Client: My target is a GRAM domain-containing protein from teleost fish: MALNRNHSQNGGVLINNGESVLRECKNVELSFTDFTSKTDLLKGTKKGSVYLTPYRMLFVSTNARDGLGSFMFPYYLMN

The starting binder is a nanobody: QVQLVESGGRLVQTGGSLRLSCAASGDTSSIALQGWFRQAPGKEREFVAAILSSGGIRYYADSVAGRFTISRDNAKNTVALQMNSLKPEDTAIYYCAAVPKGIKDPDDLYWGQGTQVTVSS

Predicted complex (target, then binder):
Amino acid sequence: MALNRNHSQNGGVLINNGESVLRECKNVELSFTDFTSKTDLLKGTKKGSVYLTPYRMLFVSTNARDGLGSFMFPYYLMN
Amino acid sequence: QVQLVESGGRLVQTGGSLRLSCAASGDTSSIALQGWFRQAPGKEREFVAAILSSGGIRYYADSVAGRFTISRDNAKNTVALQMNSLKPEDTAIYYCAAVPKGIKDPDDLYWGQGTQVTVSS
């Protein structure tokens, strides 16, 4: 997983060249449980958009004041 | 292949609660993300909630956040949607969905057949 590596200053998603977005869901709240001991960036509820690609799930925050601008979780790490 | 079967939809009163369940069978280890969508008459299918198969990360549409809770029971291969403080605008067919690992086409999501939820005023 990666924090804050997949968003532009304009709030767009940043993905690899040739990577397609298979589904976008806007107006989504993201929350983390079981991760609260890792960092303050994951605490609380985040608002933004979710993007599904062939390789990973991406979240891009719509709130510029969130410390978490983007979140990426590759499918091969999901169990 | 994965099969998804929803249950629990029924008629409830405004302010009531309802729990939907989605049983997954087949190659469930290939699933990255499970969730719920809904479709009201005359509207497009809209996202409701999702949970990563590893647990701990949950997503909700703004319209249901704080009222609905998604959960996963790994032992039973089921995903549940607890729906509280129901409103007439929550009336819809609720579909369970799953995103397979390595999906290449947006049409390759797994979908259940749907369960009707009706919230009366």

How does it sit?

Consultant: Structures and outcomes here are model predictions, so experiments might disagree. Numbering is sequential along each chain, not by an antibody scheme.

CDR2 and the adjoining framework run alongside a target strand: binder G56, R58, Y60 and D62 form backbone hydrogen bonds with target T33, S31, E29 and N27. Binder I57 and Y59 rest on hydrophobic side chains, while CDR1 meets target L52 and Y75, and CDR3 meets target L22. This design is our reference until a step improves on it.

Client: Binder G55, in CDR2, has no steady target contact. Does G55->L make a better binder?

Consultant: No, they're predicted to be on par. Leucine reaches target F35 and F73, but binder L33 trades target L52 for M78, so the changes may cancel.

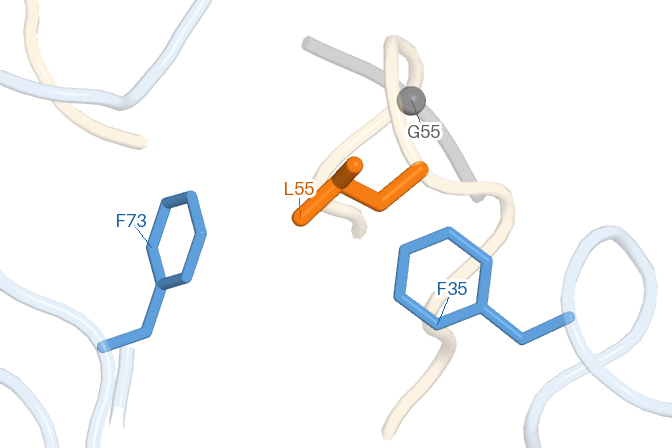
G55->L near target F35 and F73, with the old residue gray, the new orange and the target blue. The close-ups each come from a single predicted structure, whose polar contacts are dashed; a bond that most other predictions lack is treated as absent in the text.

Client: Binder Y59 lies against target V28, L30, V50 and M57. How does Y59->D affect the bound state?

Consultant: It's predicted to be destabilised, and no reliable pose emerges. A short, charged side chain probably cannot cover that hydrophobic patch.

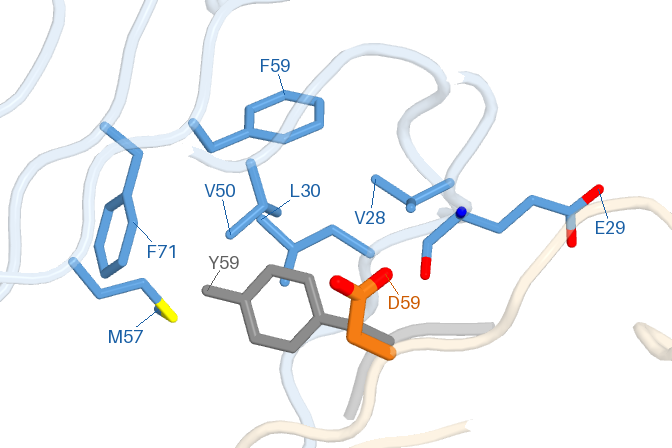
Y59->D with target V28, L30, V50 and M57.

Client: Binder S53 only grazes target N79. Is S53->N a stronger or weaker candidate?

Consultant: Neither; it's modelled as equivalent. Asparagine finds no lasting contact, which may be why it matters little.

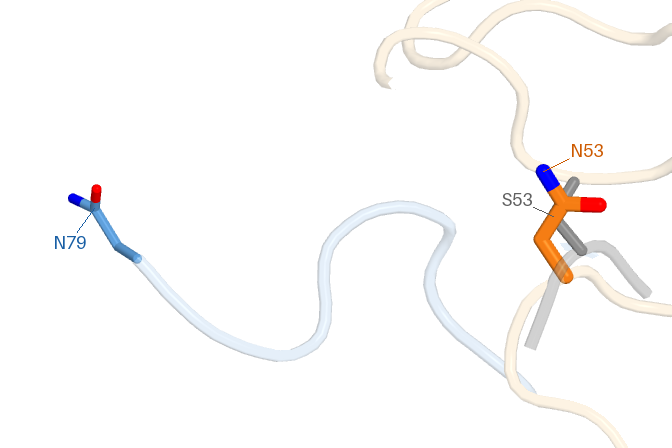
S53->N beside target N79.

Client: Binder I57 nestles among target F32, F35, F71 and F73. Is I57->V an improvement or a liability?

Consultant: It's predicted to be neutral. Valine, one carbon shorter, keeps only target F32, and binder L33 loses target L52. The contacts don't explain this tolerance.

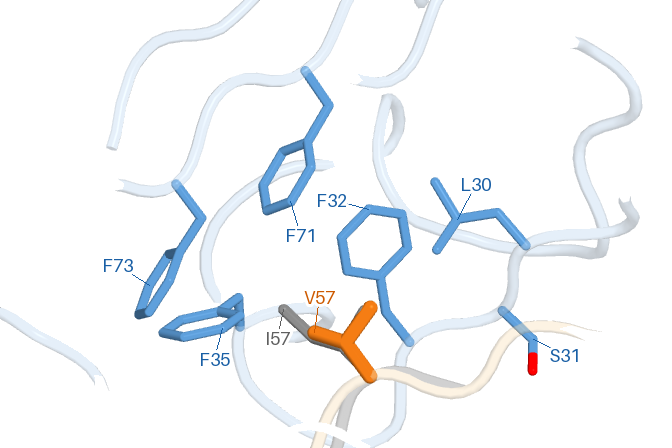
I57->V among target F32, F35, F71 and F73.

Client: Binder G56 hydrogen-bonds to target T33 through its backbone. Will G56->H engage the target more strongly?

Consultant: No, about as strongly, by prediction. Histidine keeps the backbone pairing and adds contact with target D34 and F35, apparently for little gain.

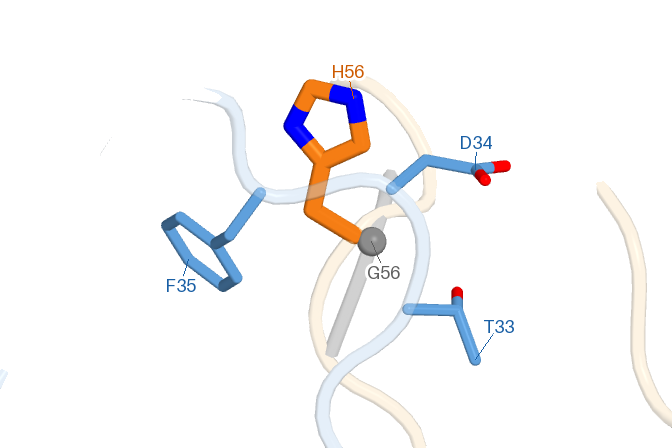
G56->H with target T33, D34 and F35.

Client: Could G56->N, at that same glycine beside target T33, cost some grip?

Consultant: No, the computed grip stays as before. The backbones still pair, which probably matters more than the side chain.

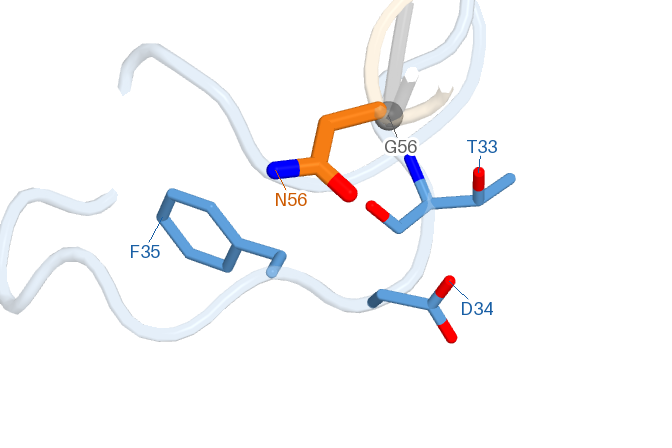
G56->N with target T33, D34 and F35.

Client: And does G56->Y there bind better than the reference?

Consultant: No, they're modelled as on par. Tyrosine retains the bonds to target T33 and leans on target D34 and F35. Again, the backbone seems to do the work. The starting design remains the reference.

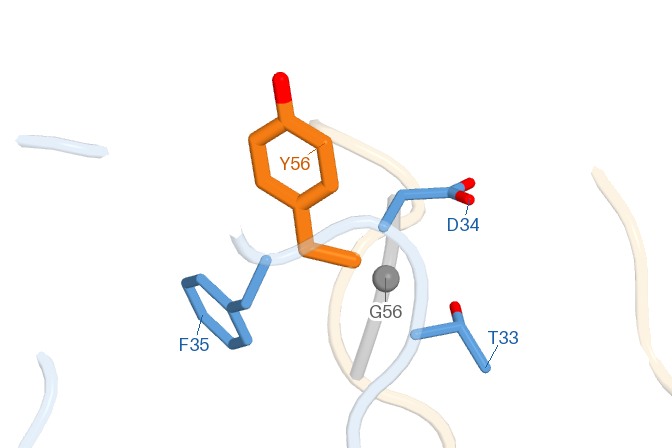
G56->Y with target T33, D34 and F35.

Client: Binder R58 pairs backbones with target S31 and hydrogen-bonds to target T33. What does R58->S do to the bound state?

Consultant: It's predicted to be greatly stabilised, making this the new reference. Serine keeps only the pairing with target S31. Elsewhere, binder G56 and G102 gain backbone bonds to target D34 and P54 respectively, and binder I57 reaches target L30. A small side chain may let the whole binder settle closer.

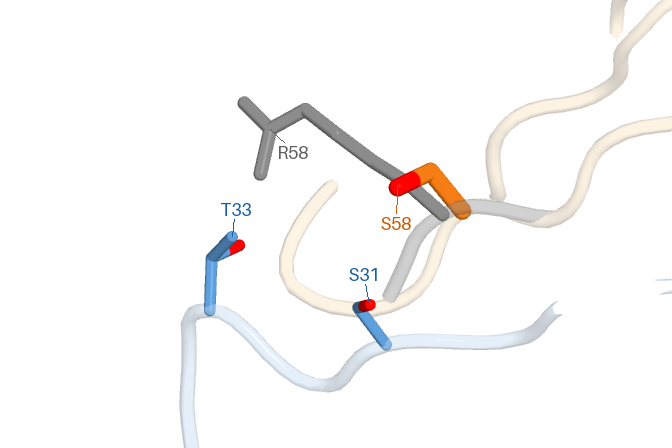
R58->S opposite target S31 and T33.

Client: Binder G102, in CDR3, now bonds to the backbone of target P54. Would G102->V be stronger or weaker?

Consultant: Far weaker, the prediction suggests, with no dependable pose. The loop may need glycine's lack of bulk, or backbone angles that valine adopts poorly.

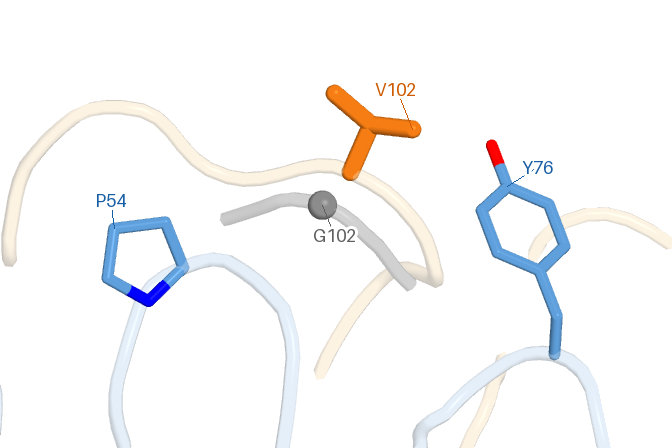
G102->V near target P54 and Y76.

Client: Binder P106, also in CDR3, rests on target L22. Does P106->T help or hurt?

Consultant: Neither; it's computed to be neutral. Threonine only brushes target L22, suggesting that the proline's ring and packing are dispensable.

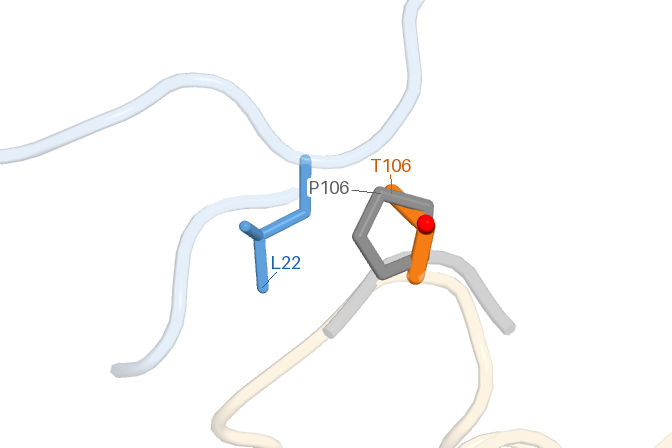
P106->T beside target L22.

Client: Binder S58 pairs with the backbone of target S31. Will S58->V engage more strongly?

Consultant: No, it's expected to engage far less strongly. Valine keeps the pairing and presses against target S31, but binder G56 loses target D34, binder I57 loses target L30, and binder F37 loses target R23. Valine usually suits strands, yet here its branched side chain, like arginine's long one, may prevent close seating. Serine stays.

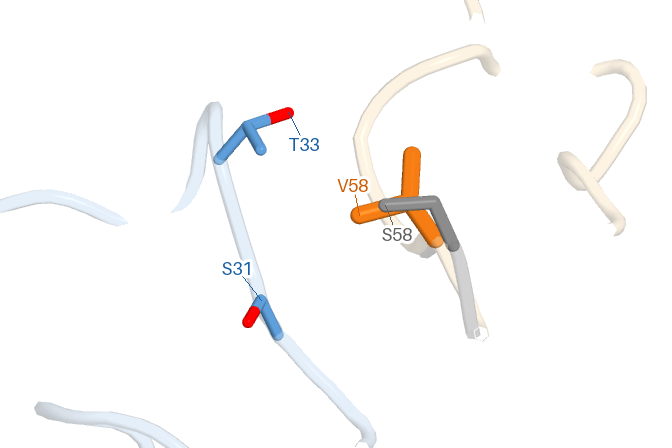
S58->V opposite target S31 and T33.

Client: Binder S54, in CDR2, skims target F73, M78 and N79. Could S54->W cost some grip?

Consultant: Yes, the predicted grip loosens. Tryptophan covers target F35, F73 and M78, but binder G56 loses its bond to target D34, and binder F37 leaves target R23. Target M57 also passes from binder Y59 to I57. The large ring probably nudges CDR2 out of place.

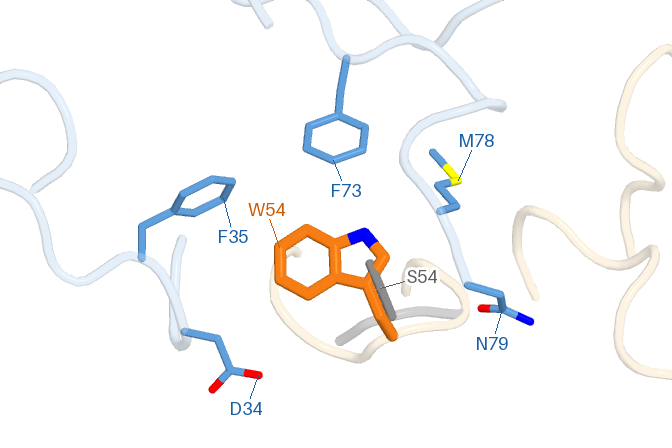
S54->W with target F35, F73, M78 and N79.

Client: Back at binder P106, lying on target L22, does P106->R give a better binder?

Consultant: Yes, it's predicted to be better, and joins S58 in the reference. Arginine hydrogen-bonds to the backbone of target L22, while its own backbone bonds to target R23. Those bonds, absent with proline or threonine, plausibly outweigh the nearby positive charge of target R23 and that residue's lost contact with binder F37.

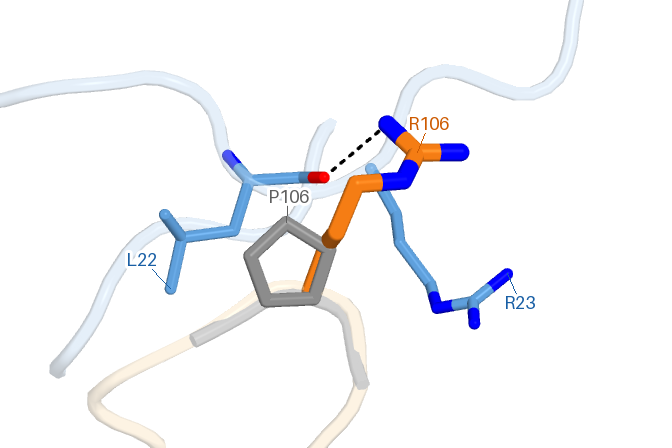
P106->R with target L22 and R23.

Client: Binder L109, in CDR3, sits against target R23. How does L109->I affect the bound state?

Consultant: It's modelled as destabilised. Isoleucine hardly reaches target R23. Although binder F37 regains that residue, binder R106 loses its bond to it, and binder V99 loses target L52. Branching nearer the backbone may disturb the loop's fit, so leucine stays.

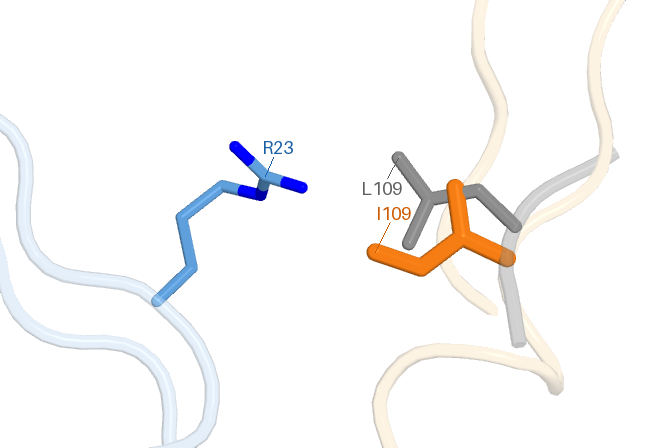
L109->I beside target R23.

Client: Binder V99, in CDR3, touches target L52. Is V99->Y a stronger or weaker candidate?

Consultant: Stronger, by prediction, so the reference takes this swap too. Tyrosine spans target R23, L52 and Y75 and hydrogen-bonds to the backbone of target T53. Binder A32, L33 and I57 gain packing, though binder K101 loses a bond to target M78. A ring tipped with a hydroxyl seems to suit this partly hydrophobic, partly polar site.

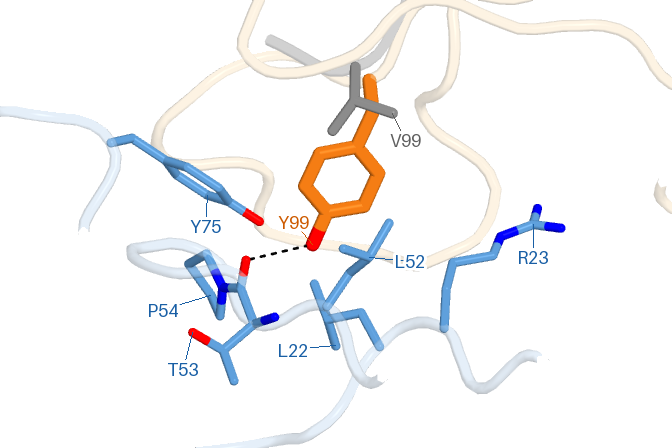
V99->Y among target R23, L52, T53 and Y75.

Client: Binder L33, in CDR1, contacts target L52 and Y75. Does L33->Y improve binding, or is it a liability?

Consultant: It's predicted to be a serious liability. The ring adds target M57 and M78, and the binder's framework gains some packing, but binder Y99 loses both its bond to target T53 and its contact with target Y75. The two tyrosines probably compete for space.

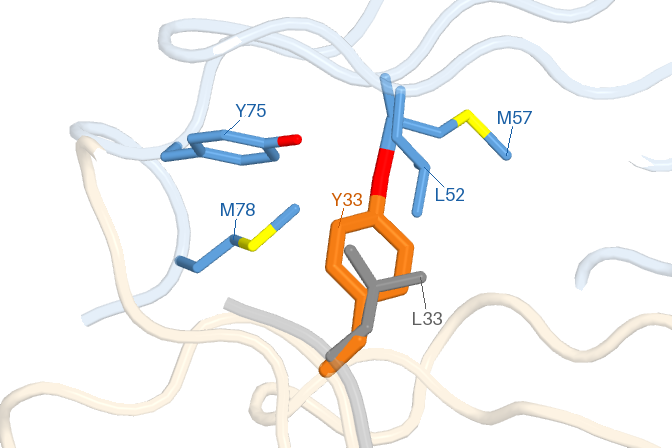
L33->Y among target L52, M57, Y75 and M78.

Client: Which design comes out best overall?

Consultant: R58->S + P106->R + V99->Y, predicted to bind far better than the start, with a confidently modelled interface: QVQLVESGGRLVQTGGSLRLSCAASGDTSSIALQGWFRQAPGKEREFVAAILSSGGISYYADSVAGRFTISRDNAKNTVALQMNSLKPEDTAIYYCAAYPKGIKDRDDLYWGQGTQVTVSS

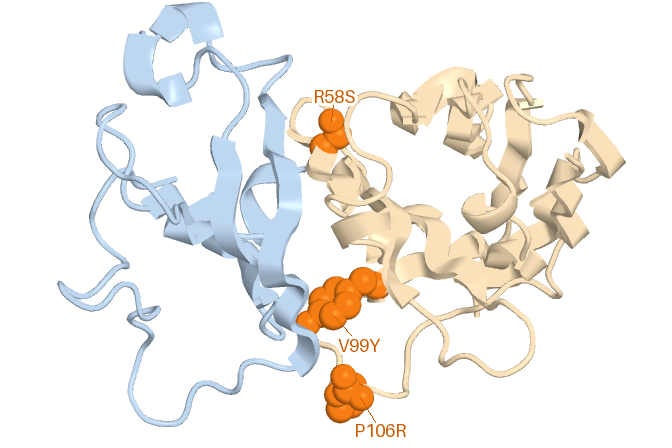
The final complex, with the target pale blue, the binder pale orange and the side chains from R58->S + P106->R + V99->Y as orange spheres.

Client: So what does this target want from a binder?

Consultant: The predictions favor backbone pairing along target N27 to D34, supplied by binder positions 56, 58, 60 and 62, with a small serine at 58. Beside that pairing, they favor an aliphatic side chain at binder 57 and tyrosine at 59 over the target's hydrophobic face. In CDR3, they favor tyrosine at 99, glycine at 102, a hydrogen-bonding arginine at 106 and leucine at 109.

Binder positions 53, 55 and 56 tolerate the swaps tried, without predicted benefit. The predictions argue against aspartate at binder 59, valine at 58 or 102, isoleucine at 109, tryptophan at 54, and tyrosine at 33 alongside Y99. Extra packing seems a poor trade when it costs hydrogen bonds to the target's backbone.